Designing a nanobody against a stress responsive A/B barrel protein

The target is a stress responsive A/B barrel domain containing protein from Nitzschia inconspicua, or possibly one domain of it. Its binding site is mostly helical, with a short stretch of strand, and mixes leucines with charged side chains.

Target sequence: MHVKHIVMFTIQDDAPEEKVEAMKQGLLSLPKLVDGFIGFELGVDLKLAAGQDHPAGKNRSIVWTAWFASVPDYERYNESKEHIALVNDLIKPIIVPGSRAAIQYECH

Starting nanobody: QVQLVESGGGSVQAGGSLRLSCAASGVISKIFLMGWFRQAPGKQREFVAAILIVVDLTYYADSVKGRFTITRDNAKNTMYLQMDSLKPEDTAVYYCNAGEAGNFGEVNDYWGQGTQVTVSS

Structure prediction before any mutation:
């Protein structure tokens, strides 16, 4: 059993580009700083012209996907001080409050 | 395409200090993370410290926090590890590491050849 974690959030319109870049690079550093990653992917919304608004809200700006060999490995990542520092120092300051959407699910 | 050269290793008595340097050269425009790892004989390589270059955000292993300080000189493309209050358990080969942003969210690693640090009682 593998566990996949997917999280999306919206970057504030007025976020400085250097802070957005720092946040992206912070996410990409986590596999080196925290043990247990099988894989990861950082994605940025294409901002396509059509199909971007739905009754439940708009597309998010960015997606972070990471997967682990087990639930305990995901939990170690989630509770790691490196991840917590990234969230508090690099993510929260530049995202739209309430825009975070996340799921963890079993995959093969 | 990226070369990392460590220096500053050596022998010191417990409680002493050393300063490691890592000079980066080559195509370094995509380097976003630099750091130090160490490996003692018969042990797995372990994380020591890292710096996220864009904002100078630093990370430390619990075992070195408060004793080691990582810094960077942007003009010289050189990273430093100031190691204070050294203990015998800090004895290891210290490796410089750099993370390069690849395509599609990939991260490529570059490693130096290592520098020996020995701390005697």
């Amino acid at each position: 059993m593998h566990v996949k974690h997917i999280v999306m959030f919206t970057i504030q319109d007025d976020a400085p580009e250097e802070k957005v870049e720092a946040m992206k690079q912070g996410l990409l550093s986590l596999p080196k700083l925290v043990d247990g990653f099988i894989g990861f992917e950082l994605g940025v919304d294409l901002k396509l012209a059509a199909g971007q608004d739905h009754p439940a809200g708009k597309n998010r700006s960015i997606v972070w996907t990471a997967w682990f060999a087990s639930v305990p490995d995901y939990e170690r990542y989630n509770e790691s001080k490196e991840h917590i520092a990234l969230v508090n120092d690099l993510i929260k300051p530049i995202i739209v409050p309430g825009s975070r959407a996340a799921i963890q699910y079993e995959c093969h | 395409q990226v070369q990392l050269v460590e220096s500053g290793g050596g022998s010191v008595q417990a409680g002493g200090s050393l300063r490691l340097s890592c000079a980066a050269s080559g195509v370094i425009s995509k380097i976003f993370l630099m750091g130090w790892f160490r490996q003692a004989p018969g042990k797995q390589r372990e994380f020591v410290a890292a710096i996220l270059i864009v904002v100078d955000l630093t990370y430390y292993a619990d075992s070195v926090k408060g004793r080691f300080t990582i810094t960077r000189d942007n003009a010289k493309n050189t990273m430093y590890l100031q190691m204070d209050s050294l203990k015998p358990e800090d004895t290891a080969v210290y490796y410089c590491n750099a993370g390069e942003a690849g395509n599609f969210g990939e991260v490529n690693d570059y490693w130096g050849q290592g520098t020996q640090v020995t701390v005697s009682s």

All structures and binding outcomes here are computed, and none is measured. Numbering runs sequentially along each chain, without an antibody scheme, and residues belong to the binder unless marked as the target's. Each variant is built on and compared with the parent, the best design so far.

Val54 grazes target Glu18, Ala22 and Gln25, and Gly105 grazes target Leu28 and Phe40. Would V54Y/G105I change binding? Yes, it is predicted to weaken. No reliable pose emerges, so crowding by the larger side chains is only a guess.

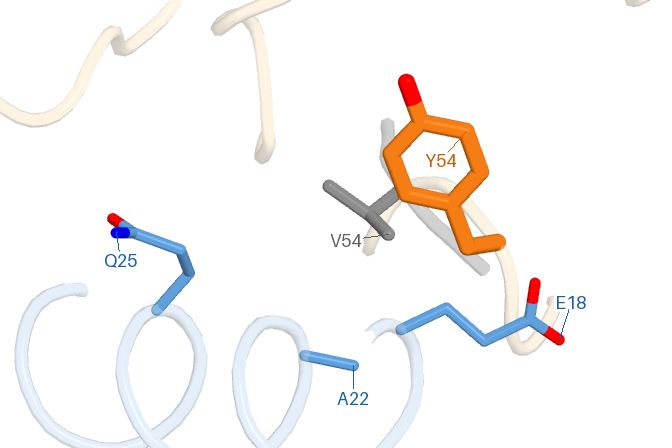
V54Y beside target Glu18, Ala22 and Gln25, with the old side chain gray, the new one orange and target residues blue. Each close-up shows one of several predicted models, with close polar atoms joined by dashes; some don't hold up in repeat predictions, and the text doesn't count them.

Leu57 only brushes target Leu90, as Gly105 does target Leu28 and Phe40. True or false: L57M/G105S would boost affinity. True, predicted affinity goes up, and this becomes the parent. Met57 packs against target Ala85, Asp89 and Leu90, and Ser105 meets target Glu41, although Val107 loses target Leu28. Methionine's flexible reach and serine's small side chain may each fill a gap.

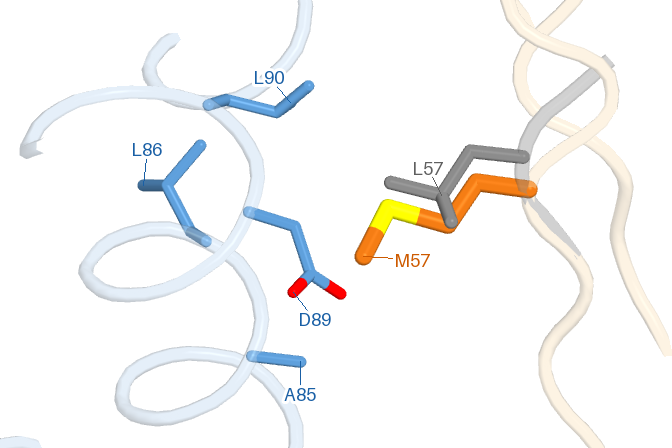
L57M beside target Ala85, Leu86, Asp89 and Leu90.

Phe32 rests on target Gln25, Leu28 and Ser29, and Tyr59 on target Leu33 and Glu82. How does F32Y/Y59L look for binding? Very poor; modelled binding deteriorates sharply. The pose is uncertain, but an added hydroxyl at 32 or a lost ring at 59 could spoil the packing.

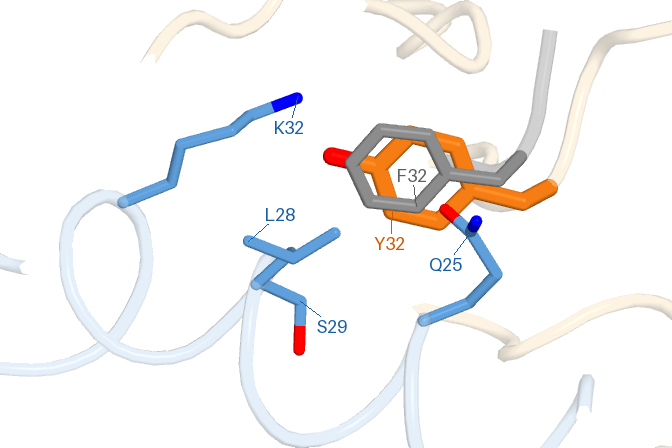
F32Y beside target Gln25, Leu28, Ser29 and Lys32.

Val54 now lies against target Ala22, and Asp109 forms a salt bridge with target Lys32. Would V54L/D109W bind any differently from the parent? Yes, far more strongly in the prediction, and both edits are carried forward. Leu54 spans target Glu18, Glu21 and Ala22. Trp109, Phe37 and Trp111 gather on target Lys32, which loses the salt bridge, its contact with binder Leu33 and its hydrogen bond to Asn97. Aromatic rings suit lysine's long, positively tipped chain, and leucine reaches farther than valine, so either edit could drive the gain.

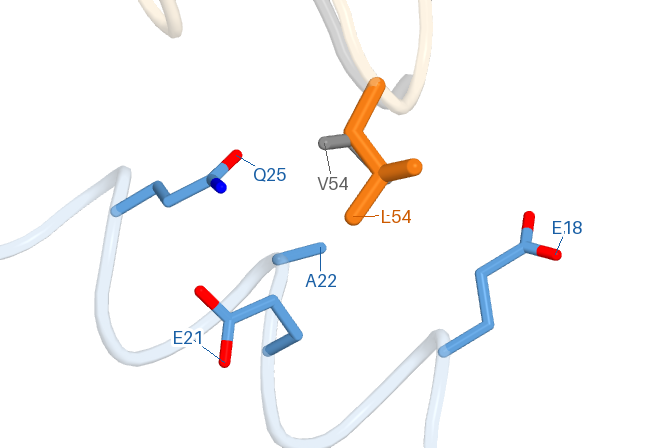
V54L beside target Glu18, Glu21, Ala22 and Gln25.

Neither Gly99 nor Phe104 touches the target consistently. True or false: G99L/F104I would raise affinity. False; predicted affinity falls steeply. Leu99 reaches target Lys32, binder Leu33 and Asn97 regain their contacts with it, and Ile104 finds no steady partner. These contacts do not explain the loss, though the CDR3 loop may need glycine's flexibility.

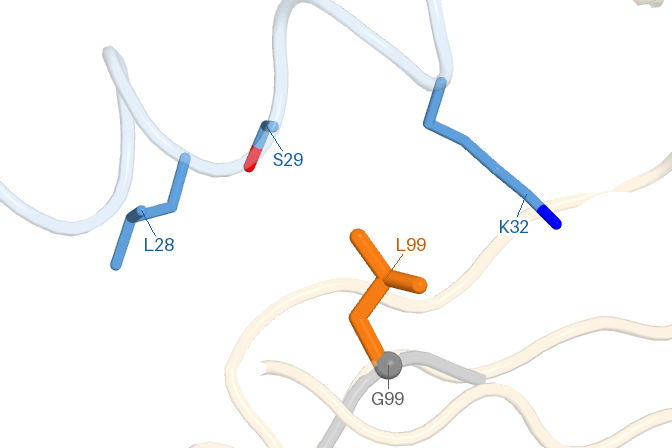
G99L beside target Leu28, Ser29 and Lys32.

Tyr59 sits on target Leu33 and Glu82, while Asn97 just reaches target Lys32. How does Y59D/N97H look? Poor, with a large drop in computed binding. Asp59 puts a negative charge beside target Glu82, a likely repulsion. His97 meets target Lys32 and Val55 gains target Leu90, but Trp111 loses that lysine and Leu52 loses target Gln25.

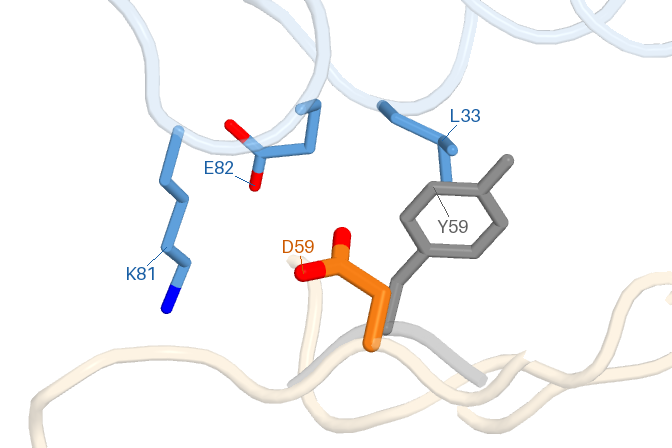
Y59D beside target Leu33, Lys81 and Glu82.

With Phe32 against target Gln25, Leu28 and Ser29, and Tyr59 against target Leu33 and Glu82, would F32Y/Y59R alter binding? Yes, it is predicted to be far weaker, with no dependable pose. Arginine could in principle pair with the glutamate, but may replace the ring's packing poorly, and Tyr32 could also be responsible.

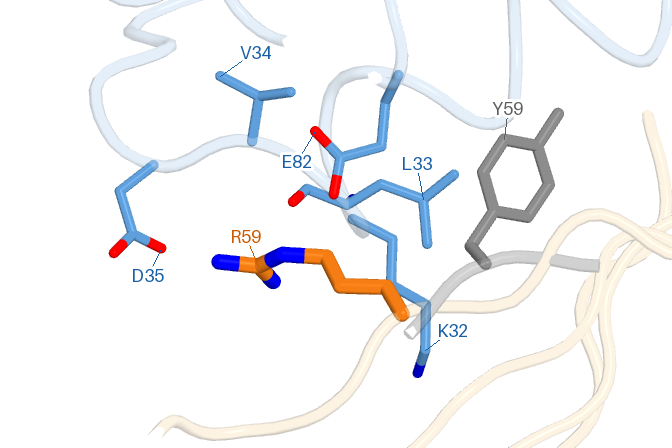
Y59R beside target Lys32, Leu33, Asp35 and Glu82.

True or false: F32L/Y59F, changing those same two rings at the same contacts, would increase affinity. False; expected affinity goes far down. Phe59 keeps both partners, but Leu32 misses target Ser29, and Ser105 loses a contact with target Leu42. Binder Leu33 gains target Lys32, Leu54 gains target Gln25, and Phe104 forms a backbone hydrogen bond with target Leu42. These gains apparently cannot replace the ring at 32 or the hydroxyl at 59.

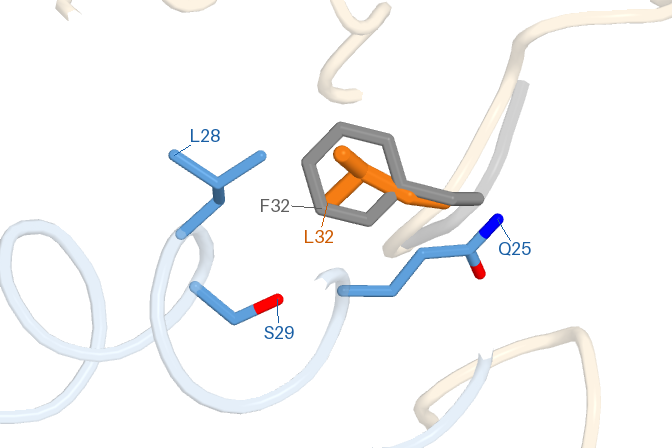
F32L beside target Gln25, Leu28 and Ser29.

Ala50 lightly touches target Leu33, and Leu52 covers target Gln25 and Gly26. How does A50P/L52M look for binding? Poor; predicted binding deteriorates greatly. No convincing complex forms, perhaps because proline distorts the strand leading into CDR2 or methionine fits less snugly.

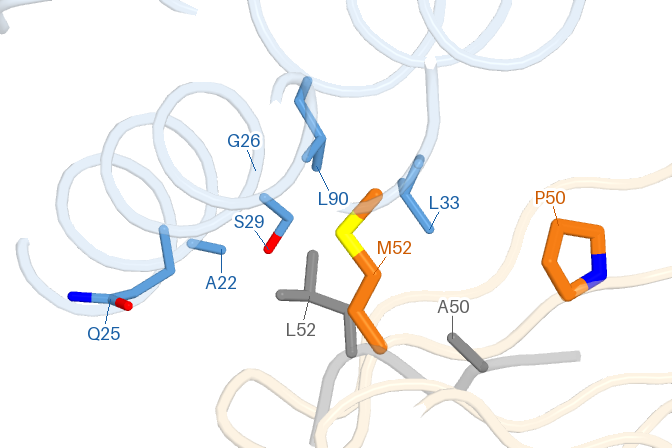
A50P/L52M beside target Gln25, Gly26, Ser29 and Leu33.

Val55 contacts target Ala22, and Met57 contacts target Asp89 and Leu90. Would V55M/M57V bind any differently? Yes, much more weakly in the model. Met55 keeps target Ala22, but Val57 only skims target Leu90, suggesting that position 57 needs length.

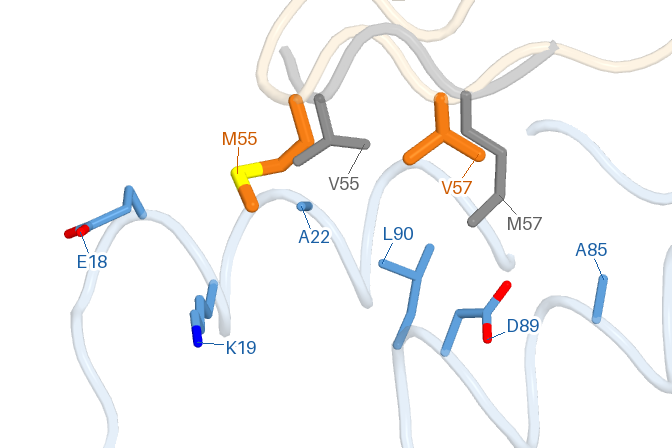
V55M/M57V beside target Ala22, Asp89 and Leu90.

Phe32 covers target Gln25, Leu28 and Ser29, and Val55 meets target Ala22. True or false: F32I/V55A would improve affinity. False; predicted affinity drops sharply. Ile32 keeps its partners, while Ala55 shifts to target Leu90. Binder Leu33, Leu54 and Val107 take over contacts with target Leu33, Gln25 and Lys32 from binder Phe47, Leu52 and Phe37, respectively. The smaller side chains may let the binder settle less favorably.

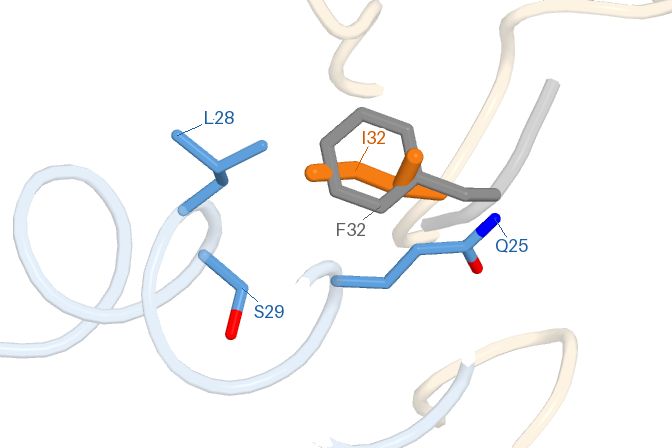
F32I beside target Gln25, Leu28 and Ser29.

Binder Leu33 leans on target Ser29, and Ser105 on target Glu41 and Leu42. How does L33Q/S105K look? Poor; computed binding is far weaker, and the pose is unresolved. Glutamine may be too polar, or lysine too long despite the nearby glutamate.

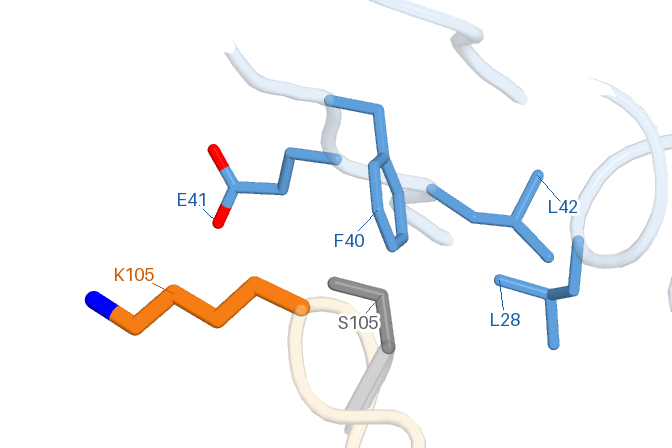
S105K beside target Leu28, Phe40, Glu41 and Leu42.

Ala50 grazes target Leu33, while Tyr59 packs against that leucine and target Glu82. Would A50R/Y59S make a difference? Yes, binding is predicted to weaken greatly, with no trustworthy pose. A bulky charge and a missing ring would both plausibly leave the leucine a poorer place to sit.

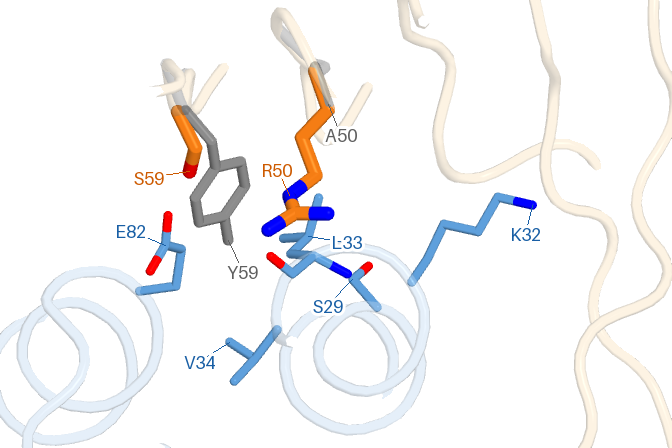
A50R/Y59S laid onto the parent's pose, beside target Lys32, Leu33 and Glu82.

Phe32 touches target Gln25, Leu28 and Ser29, sharing the last with binder Leu33. True or false: F32L/L33G would boost affinity. False; modelled affinity plunges. The binder finds no clear placement, possibly because both edits strip packing surface from CDR1.

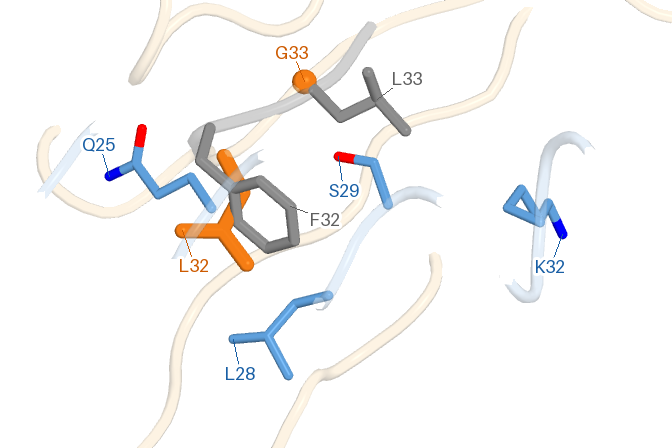
F32L/L33G laid onto the parent's pose, beside target Gln25, Leu28 and Ser29.

Ala50 brushes target Leu33, and Trp109 lies against target Lys32. How does A50S/W109L look for binding? Poor, with a large predicted loss and no settled pose. Leucine offers the lysine no aromatic face, which may matter, although serine's polarity could also contribute.

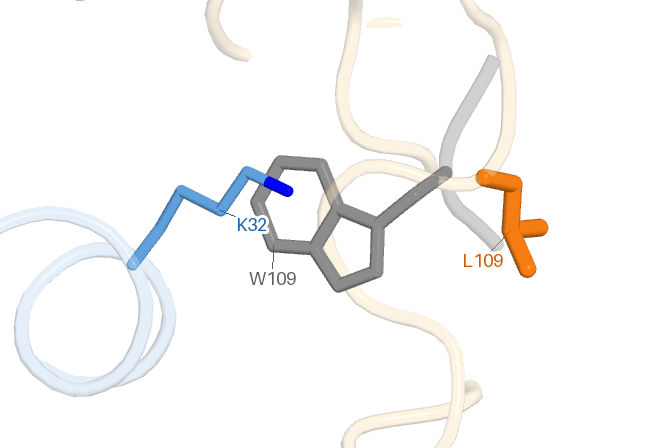
W109L laid onto the parent's pose, beside target Lys32.

Phe32 packs against target Gln25, Leu28 and Ser29, and Ser105 against target Glu41 and Leu42. Would F32Q/S105N bind differently from the parent? Yes, it is expected to bind far more weakly. Without a reliable pose, the lost hydrophobic ring and the added bulk at 105 both remain suspects.

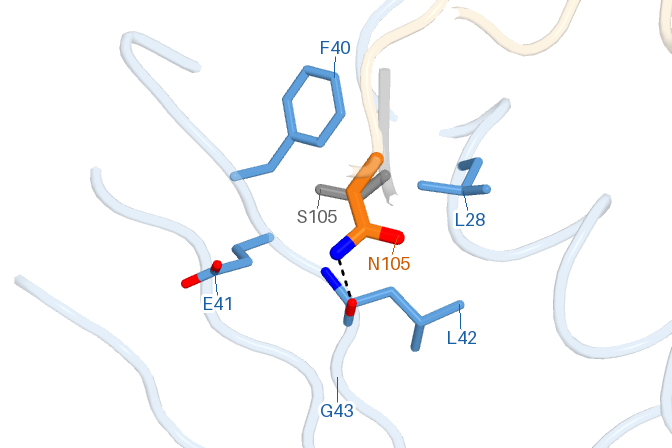
S105N beside target Leu28, Phe40, Glu41 and Leu42.

Binder Leu33 meets target Ser29, and Leu54 spans target Glu18, Glu21 and Ala22. True or false: L33F/L54I would raise affinity. False; predicted affinity goes down. Phe33 adds target Lys32 and Leu33 to its contacts, while Ile54 loses target Glu18. The ring may crowd its neighbors, or isoleucine may follow the helix less well.

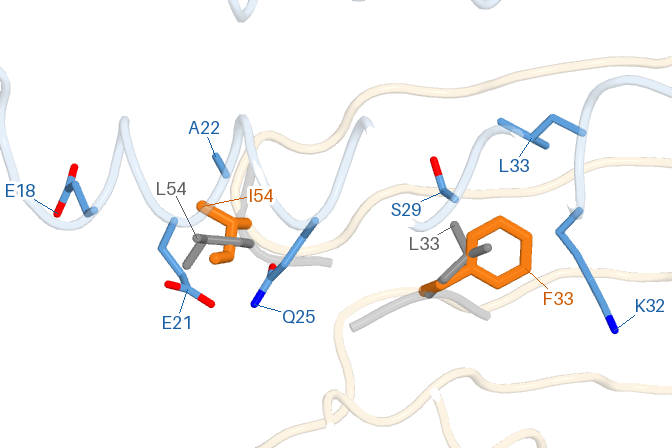
L33F/L54I beside target Glu18, Glu21, Ala22, Ser29, Lys32 and Leu33.

Ala50 skims target Leu33, and Leu54 rests on target Glu18, Glu21 and Ala22. How does A50G/L54E look? Poor; modelled binding deteriorates severely, and no firm pose emerges. The two target glutamates probably repel Glu54, and glycine may loosen the binder's strand.

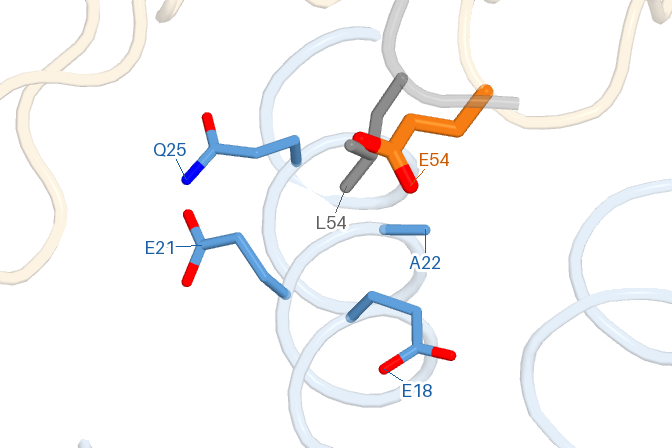
L54E beside target Glu18, Glu21, Ala22 and Gln25.

With Ala50 just touching target Leu33, and Leu52 against target Gln25 and Gly26, would A50S/L52F change binding? Yes, it is predicted to become much weaker. The pose is uncertain, but phenylalanine may be too large so near the helix backbone, or serine too polar beside the target's leucine.

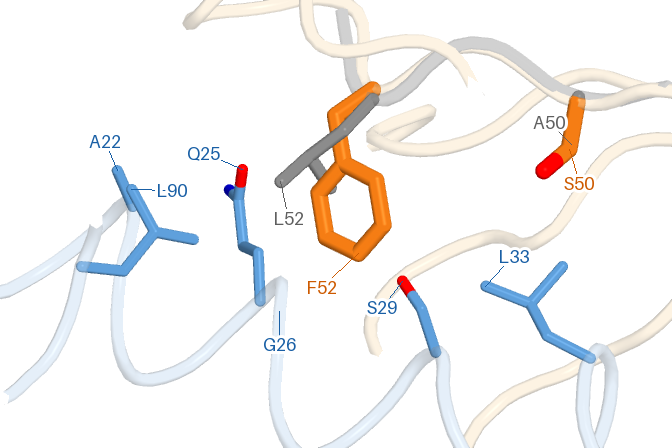
A50S/L52F laid onto the parent's pose, beside target Gln25, Gly26 and Leu33.

The best design overall carries V54L/L57M/G105S/D109W. It has a confidently modelled interface and is predicted to bind far better than the starting nanobody.

Final sequence: QVQLVESGGGSVQAGGSLRLSCAASGVISKIFLMGWFRQAPGKQREFVAAILILVDMTYYADSVKGRFTITRDNAKNTMYLQMDSLKPEDTAVYYCNAGEAGNFSEVNWYWGQGTQVTVSS

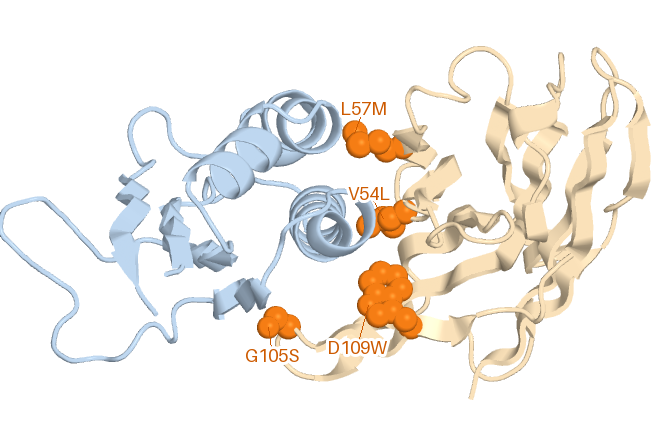
The final complex, with the target pale blue, the binder pale orange and the side chains that differ from the start as orange spheres.

The predictions favor hydrophobic and aromatic packing on this site, even against its charged residues. Because the edits come in pairs, each position's preference is an inference. The favored binder keeps Phe32 on target Gln25, Leu28 and Ser29, and Phe47 and Tyr59 on target Leu33, while Phe37, Trp109 and Trp111 surround target Lys32. Leucines at 33, 52 and 54 lie along the helical surface, and a long Met57 reaches target Asp89 and Leu90. Small residues suit positions 50, 99 and 105, with Ser105 against the target's strand. Asp62 makes a salt bridge and Tyr60 a backbone hydrogen bond to target Lys81, despite the like charge of Lys65 nearby.

The predictions disfavor replacing Phe32 or Tyr59, even conservatively, shortening Met57, removing the ring at 109, changing Ala50, adding bulk at 99 or 105, and placing acidic side chains at 54 or 59 beside the target's glutamates.